# Fitting a minibinder to ribosomal protein uL14c

The binder covers a face of large ribosomal subunit protein uL14c built mostly from strands, where nonpolar side chains lie among polar and charged ones on the strands and nearby loops. It is a 74-residue minibinder that meets this surface with a helix, several strands and their connecting loops.

Target sequence: MIQPQSFLNVADNTGARKLMCIRVLNSSRKQTASLGDIILGVVKEAIPNMSVKKSEIVRAVIIRTSKSTRRAKHGGMSIRFDENAAVLINKEGLPRGTRIFGPVARELRDKHFLKILSLASEVV

Starting binder sequence: DDDEDEDDDNGGRRVRIEMINGEYPVRRLREARRFLRQLVSAARELRIPYEADRDYLEYTFEGETFTYVIVVEQ

The two are predicted to dock like this:
Amino acid sequence: MIQPQSFLNVADNTGARKLMCIRVLNSSRKQTASLGDIILGVVKEAIPNMSVKKSEIVRAVIIRTSKSTRRAKHGGMSIRFDENAAVLINKEGLPRGTRIFGPVARELRDKHFLKILSLASEVV
Amino acid sequence: DDDEDEDDDNGGRRVRIEMINGEYPVRRLREARRFLRQLVSAARELRIPYEADRDYLEYTFEGETFTYVIVVEQ
Repeated sequence: MIQPQSFLNVADNTGARKLMCIRVLNSSRKQTASLGDIILGVVKEAIPNMSVKKSEIVRAVIIRTSKSTRRAKHGGMSIRFDENAAVLINKEGLPRGTRIFGPVARELRDKHFLKILSLASEVV
Repeated sequence: DDDEDEDDDNGGRRVRIEMINGEYPVRRLREARRFLRQLVSAARELRIPYEADRDYLEYTFEGETFTYVIVVEQ
């Protein structure tokens, strides 16, 4: 469960490394986000001289969470990862980078993030 | 310095941050204020329009206005 002040690792090649959630965008009224939800974040760490800069406000989609997510449609199974991770996106929902690192949660397919899935090496 | 003595338990009061379309609780008032200060710092560095007070922040990003209000309740 991600909310404002949560930290996430960035799992793409934009140059951003860490971001802090400042707003949940695509949920109804709760400021809690889970797999496949879109957030606004502030970049807290970034590689110098790349397209994304420290302190930049960015849109991101959550691809991994360390808290368990229930998958009711799949026999009530739950999934969790060893980190919170996100991928930076533009306003249209398309990835800003060209590579995605690590596994991507299947929930992104249900949320129609097909380009992100095509860049992922593994969907779990 | 003279306001750094605030209790970690907020004097038994609950704290939350209210937004236009939502809210979330924050355990300590100091943490809520730190969060807003971090956002003000980012907005200033990026030179985006904002308006801020100790317990209030408003900024515009990509044509949309976002507000944050720290609320303390009994």

No experiment underlies these structures or binding outcomes; all are computed predictions. Each variant is made from the incumbent, the best design so far, and compared with it. Substitutions always refer to the binder.

## 1. E45A

Q: Binder Glu45, on the interface helix, hydrogen-bonds to target Ser55. What happens when E45A trims it to a methyl group?

A: Predicted affinity decreases, and the starting design remains the incumbent. No reliable pose emerges, but alanine cannot make the side-chain hydrogen bond, which may account for the loss.

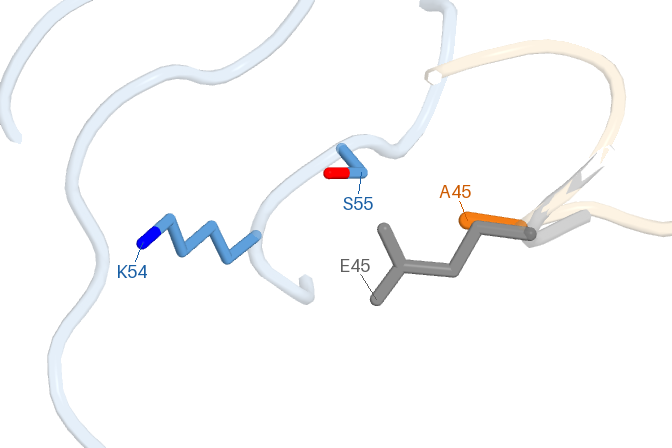
E45A overlaid on the incumbent's pose near target Lys54 and Ser55, with the old side chain gray, the new one orange and target residues blue. Each close-up shows one of several predicted models, with close polar atoms joined by dashes; a bond that most other predictions lack is treated as absent in the text.

## 2. F35M

Q: On the same helix, binder Phe35 rests against target Pro4, Gln5, Met20 and Ile22. How does F35M fare?

A: It is a poorer predicted binder and is set aside. Its placement is uncertain. Methionine is nonpolar too, but a flexible chain probably covers this patch less well than a flat ring.

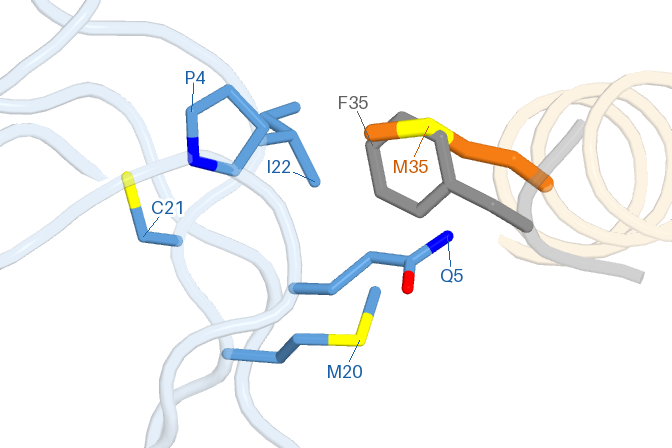
F35M beside target Pro4, Gln5, Met20, Cys21 and Ile22.

## 3. V26H

Q: Binder Val26 sits in a loop and only grazes target Gln5. What does V26H do?

A: The variant ranks worse, so valine stays. There is no dependable model of the new contacts. The larger, more polar histidine might disturb the loop, though valine's faint contact explains little.

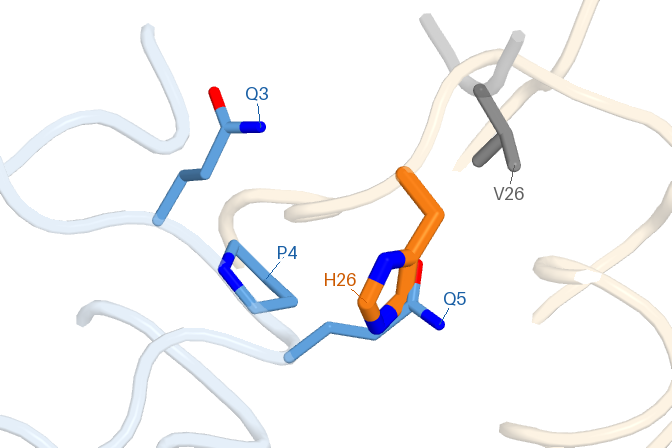
V26H overlaid on the incumbent's pose near target Gln3, Pro4 and Gln5.

## 4. F35R

Q: F35R puts a charged side chain where the binder's ring meets target Pro4, Gln5, Met20 and Ile22. What is the effect?

A: The substitution is predicted to weaken binding and is dropped. The complex cannot be modelled with confidence, but burying a charge against a largely nonpolar patch is likely to be costly.

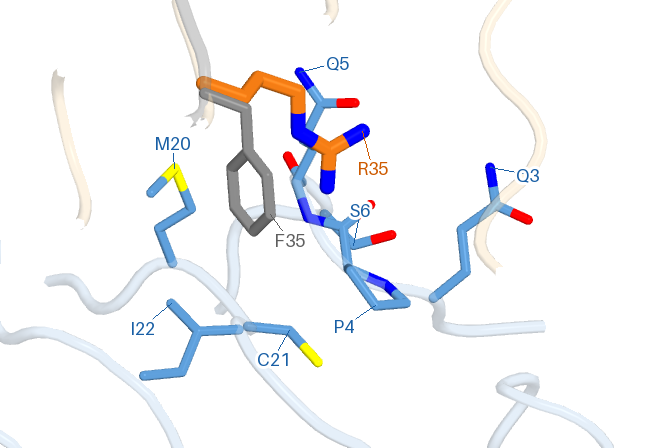
F35R overlaid on the incumbent's pose, with target residues including Pro4, Gln5, Met20 and Ile22.

## 5. E62D

Q: Binder Glu62 forms a salt bridge from a loop to target Arg59. What comes of shortening it with E62D?

A: Predicted affinity is about the same, and the incumbent keeps glutamate. Asp62 preserves the bridge and lies against target Arg59 and Lys91, suggesting that either acid can reach its partner.

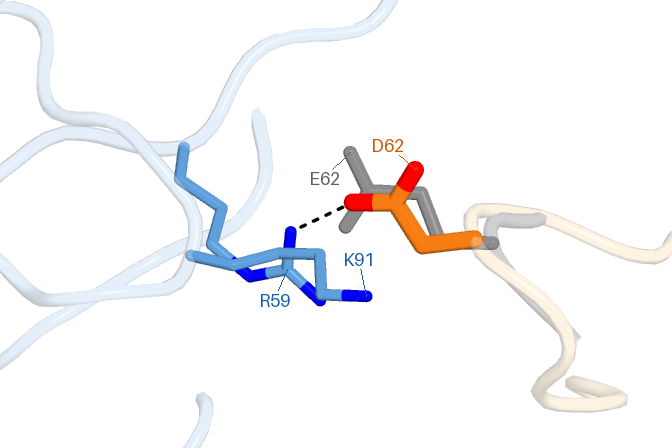
E62D with target Arg59 and Lys91.

## 6. Y24A and Y68E

Q: On the binder's strands, Tyr24 touches target Gln3 and Pro4 and hydrogen-bonds to Gln5, while binder Tyr68 lies against target Arg23 and hydrogen-bonds to the Ile22 backbone. How do Y24A and Y68E fare together?

A: The pair ranks worse, and neither is kept. No trustworthy pose is available. Removing both rings probably sacrifices packing, but the cost cannot be assigned to either substitution.

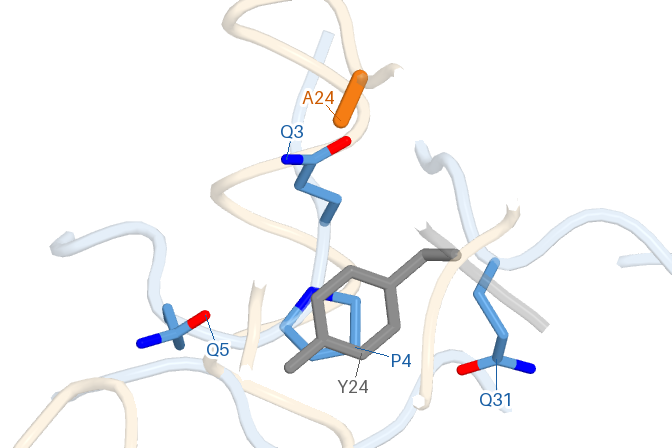
Y24A overlaid on the incumbent's pose near target Gln3, Pro4, Gln5 and Gln31.

## 7. Y24F

Q: Y24F removes only the hydroxyl from binder Tyr24, the neighbor of target Gln3 and Pro4 and hydrogen-bond partner of Gln5. What follows?

A: Predicted affinity increases, and this variant becomes the incumbent. Phe24 sits against target Pro4 and Gln31, and binder Ala42 gains contact with target Ser55. The hydrogen bond appears dispensable, and the ring may settle more comfortably without it.

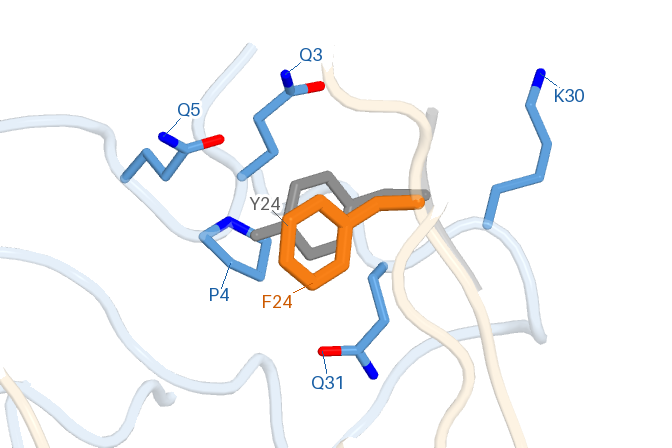
Y24F among target Gln3, Pro4, Gln5, Lys30 and Gln31.

## 8. I20D

Q: Binder Ile20, in a loop, makes only glancing contact with target Arg23. How does I20D compare?

A: It is a better predicted binder, so I20D is carried forward with Y24F. Asp20 forms a salt bridge with target Arg23, and binder Glu62 gains one with target Lys91. The likely benefit is that an underused nonpolar side chain gives way to a complementary charge.

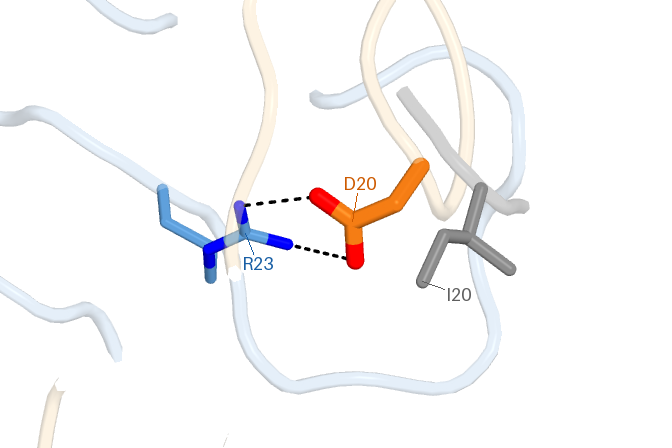
I20D beside target Arg23.

## 9. L39P

Q: Binder Leu39 reaches from the interface helix to target Ile22. What does L39P bring?

A: Predicted affinity decreases sharply, and leucine stays. The binder has no clear placement. Proline lacks the backbone amide hydrogen that a helix uses, so it may distort this segment as well as remove leucine's contact.

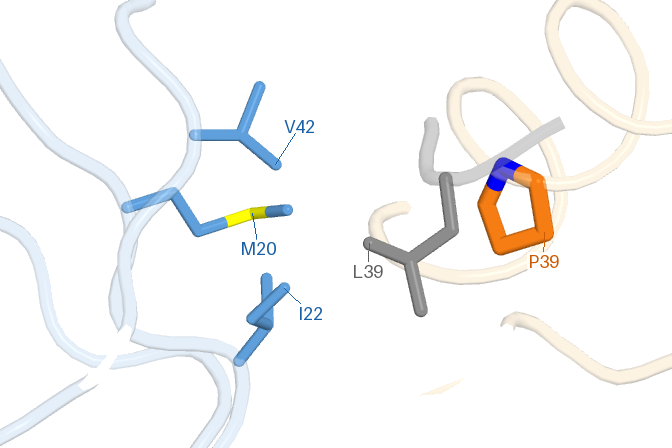
L39P overlaid on the incumbent's pose near target Met20, Ile22 and Val42.

## 10. A42L and E62D

Q: The binder's helical Ala42 touches target Val42, and its Glu62 forms salt bridges with target Arg59 and Lys91. What if A42L and E62D are combined?

A: The variant ranks about level, leaving the incumbent in place. Leu42 reaches target Val42, Ser55 and Ile57. Binder Asp62 keeps the bridge to target Arg59 but trades the Lys91 bridge for a backbone hydrogen bond. Among other shifts, binder Glu64 gains a bridge to target Arg59, while binder Phe35 loses target Met20. Gains and losses may cancel.

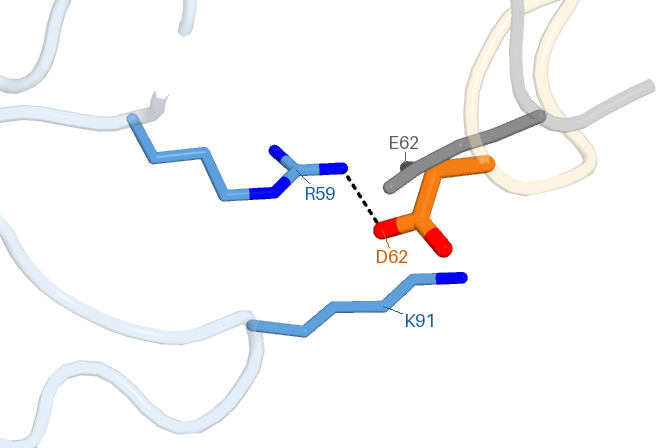
E62D, from the paired substitutions, near target Arg59 and Lys91.

## 11. Q38F

Q: Binder Gln38, on the helix, leans against target Met20. What difference does Q38F make?

A: Predicted affinity hardly changes, and glutamine is retained. Phe38 spans target Met20, Val42 and Lys44, and binder Tyr68 gains contact with target Arg23. However, binder Pro25 and Val26 lose their contacts with target Gln3 and Gln5, and binder Glu62 loses its bridge to target Lys91, which may offset the added packing.

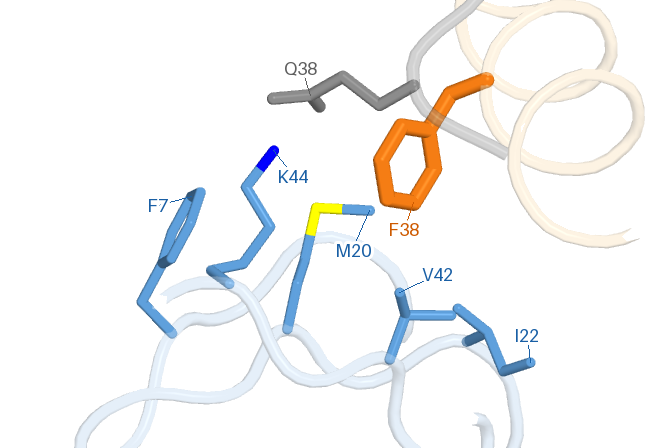
Q38F with target Phe7, Met20, Ile22, Val42 and Lys44.

## 12. A42L

Q: What does A42L do alone, enlarging the binder alanine that faces target Val42?

A: It is neither a better nor a poorer predicted binder, and it is not adopted. Leu42 again reaches target Val42, Ser55 and Ile57, while binder Pro25, Val26 and Phe35 lose contact with target Gln3, Gln5 and Met20, respectively. Extra bulk here seems to redistribute contact without net benefit.

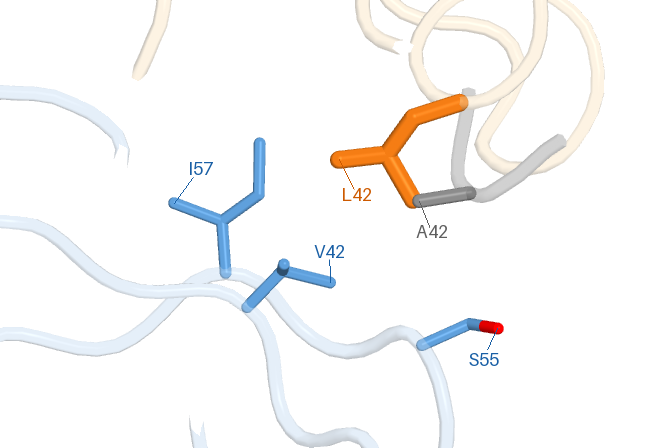
A42L against target Val42, Ser55 and Ile57.

## 13. V26T and E45K

Q: Binder Val26 now rests on target Gln5, and binder Glu45 touches and hydrogen-bonds to target Ser55. How does V26T with E45K rank?

A: It ranks far worse, and both substitutions are discarded. The pose is unresolved. Reversing the charge near target Lys54 could cause repulsion and disrupt the Ser55 hydrogen bond, but the more polar threonine in the binder's loop may also contribute.

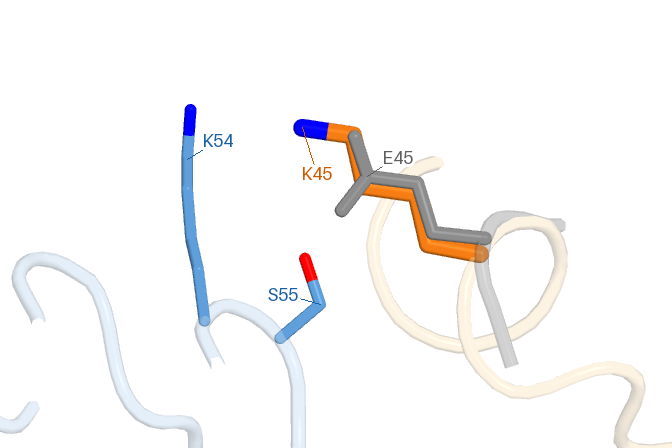
E45K overlaid on the incumbent's pose near target Lys54 and Ser55.

## 14. F35N

Q: F35N places a small amide where binder Phe35 covers target Pro4, Gln5, Met20 and Ile22. What is the result?

A: It is predicted to weaken binding greatly, so Phe35 stays. No reliable structure shows why, but asparagine, like methionine and arginine, lacks the broad aromatic face that this patch appears to favor.

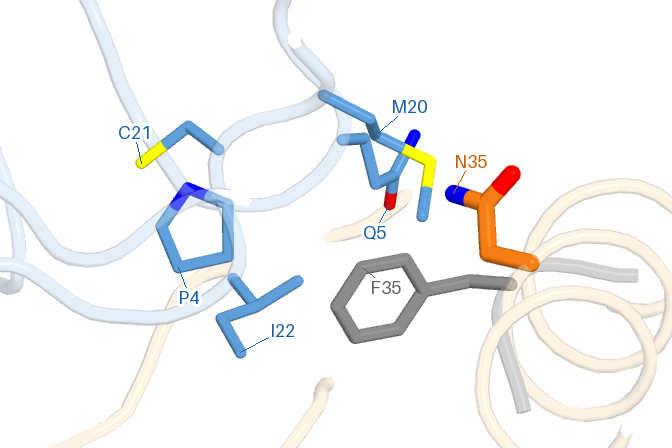
F35N overlaid on the incumbent's pose near target Pro4, Gln5, Met20, Cys21 and Ile22.

## 15. E23Q

Q: The backbone of binder Glu23, in a strand, hydrogen-bonds to the backbone of target Arg29. What happens when E23Q removes the charge?

A: The ranking is essentially unchanged, and the incumbent stands. Gln23 only brushes target Arg29 and Gln31. The original bond did not use the side chain, which may be why its charge matters little.

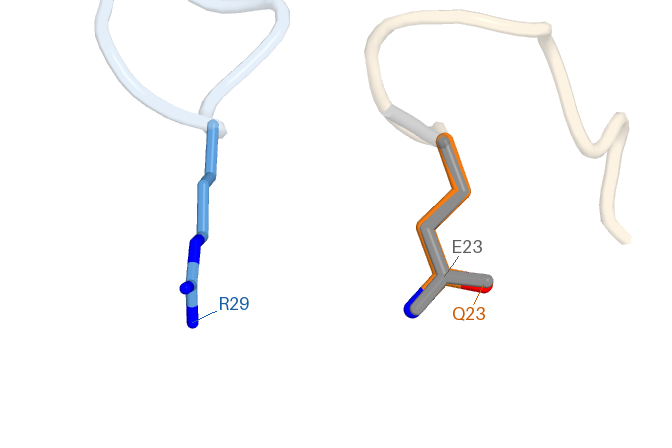
E23Q beside target Arg29.

## 16. F61D

Q: Binder Phe61 extends from a strand onto target Leu40 and Ile57. How does F61D fare?

A: This is a much poorer predicted binder and is not kept. Its contacts cannot be assigned with confidence. Aspartate would replace a ring with a charge facing nonpolar side chains, probably losing packing and contact with water at once.

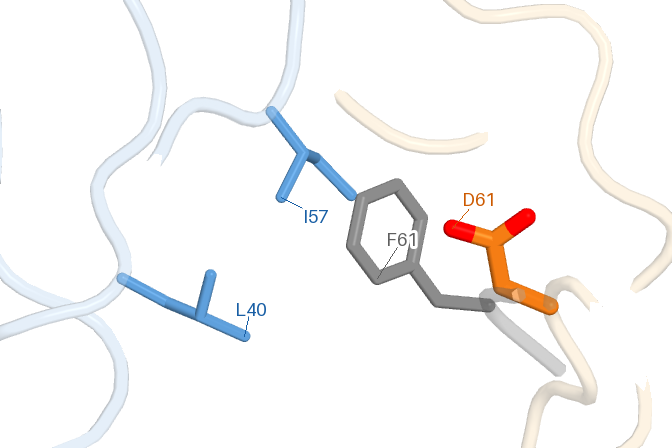
F61D overlaid on the incumbent's pose near target Leu40 and Ile57.

## 17. L39F

Q: L39F puts an aromatic ring in place of the binder's helical leucine that contacts target Ile22. What follows?

A: The variant ranks far worse, and the incumbent holds. Phe39 still touches target Ile22, so the contacts do not explain the drop. The rigid ring may be too bulky for the space beside the helix.

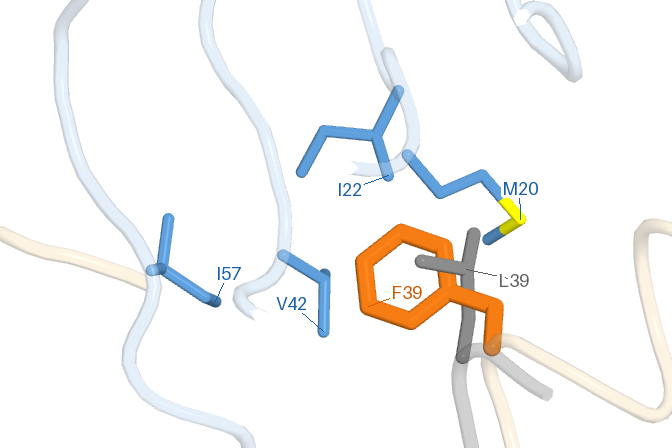
L39F with target Met20, Ile22, Val42 and Ile57.

## 18. Y59F

Q: Binder Tyr59, on a strand, lies just within reach of target Ile22 and Ile57. What does Y59F do?

A: It is predicted to strengthen binding and joins Y24F and I20D in the incumbent. Phe59 makes the same faint contacts, so these offer no explanation. One possibility is that the hydroxyl is unfavorable in such nonpolar surroundings.

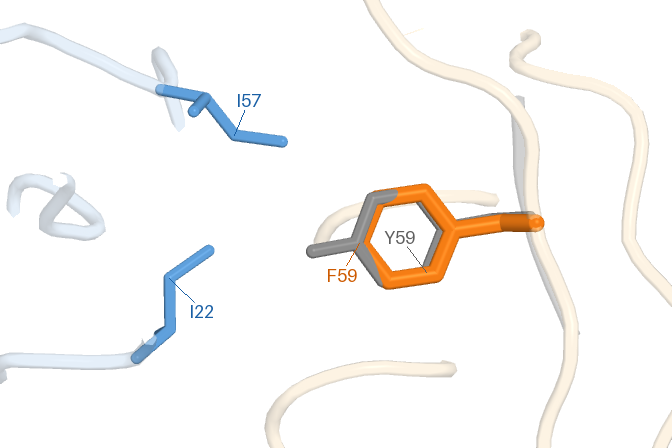
Y59F near target Ile22 and Ile57.

## 19. L39I and L46S

Q: On the helix, binder Leu39 meets target Ile22, and binder Leu46 lies across target Ser55, Glu56 and Ile57. What do L39I and L46S do together?

A: Predicted affinity increases, and both are carried forward. Ile39 keeps the contact with target Ile22, while binder Ser46 hydrogen-bonds to the backbone of target Ser55. Binder Ile48 and Phe59 close in on target Ile57, as binder residues 24 to 26 lose contacts with target Gln3 and Gln5. The binder may seat better around this strand, but neither substitution can be credited alone.

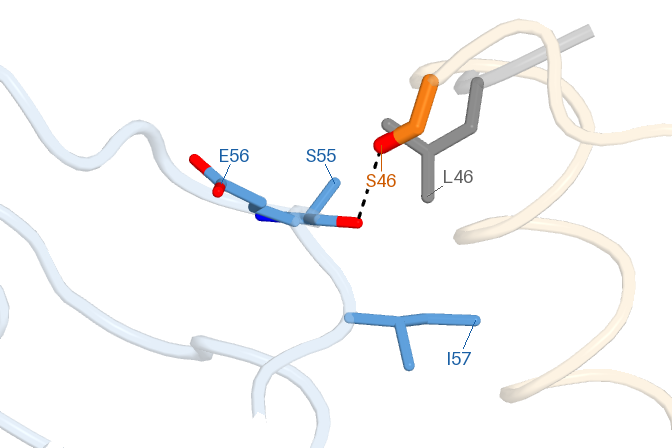
L46S beside target Ser55, Glu56 and Ile57.

## The resulting design

The best design overall is variant 19, which carries I20D, Y24F, L39I, L46S and Y59F. It ranks far better than the start, and its interface is predicted with confidence.

Final binder sequence: DDDEDEDDDNGGRRVRIEMDNGEFPVRRLREARRFLRQIVSAARESRIPYEADRDYLEFTFEGETFTYVIVVEQ

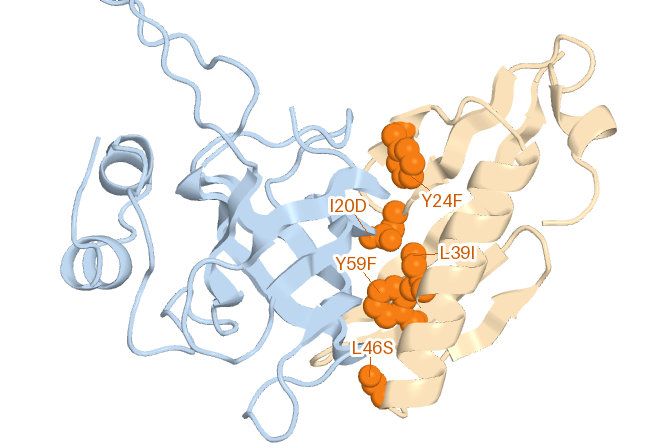
The whole final complex, with the target pale blue, the binder pale orange and side chains that differ from the start as orange spheres.

## What this target wants from a binder

The predictions favor a nonpolar center with well-fitted side chains. Binder Phe35 covers target Pro4, Gln5, Met20 and Ile22, and binder Phe61 covers target Leu40 and Ile57; every replacement tried for these rings ranks worse. Binder position 39, facing target Ile22, suits leucine or, at least alongside Ser46, isoleucine. At binder positions 24 and 59, phenylalanine is preferred to tyrosine. Binder Phe66 and Tyr68 also lie against target Arg23, though neither is tested alone.

Around this center, the predictions favor polar partners: binder Asp20 for target Arg23, binder Glu45 for target Ser55, and either acid at binder position 62 for target Arg59. Binder Ser46 adds a hydrogen bond to the target's backbone, with the evidence limited to its pairing with Ile39.

The changes to avoid in the binder are charged or small polar residues in place of the central rings, proline or phenylalanine at 39, histidine at 26, and loss of the glutamate at 45. Larger side chains at 38 and 42 touch more of the target locally, but contacts recede elsewhere and predicted affinity stays about the same.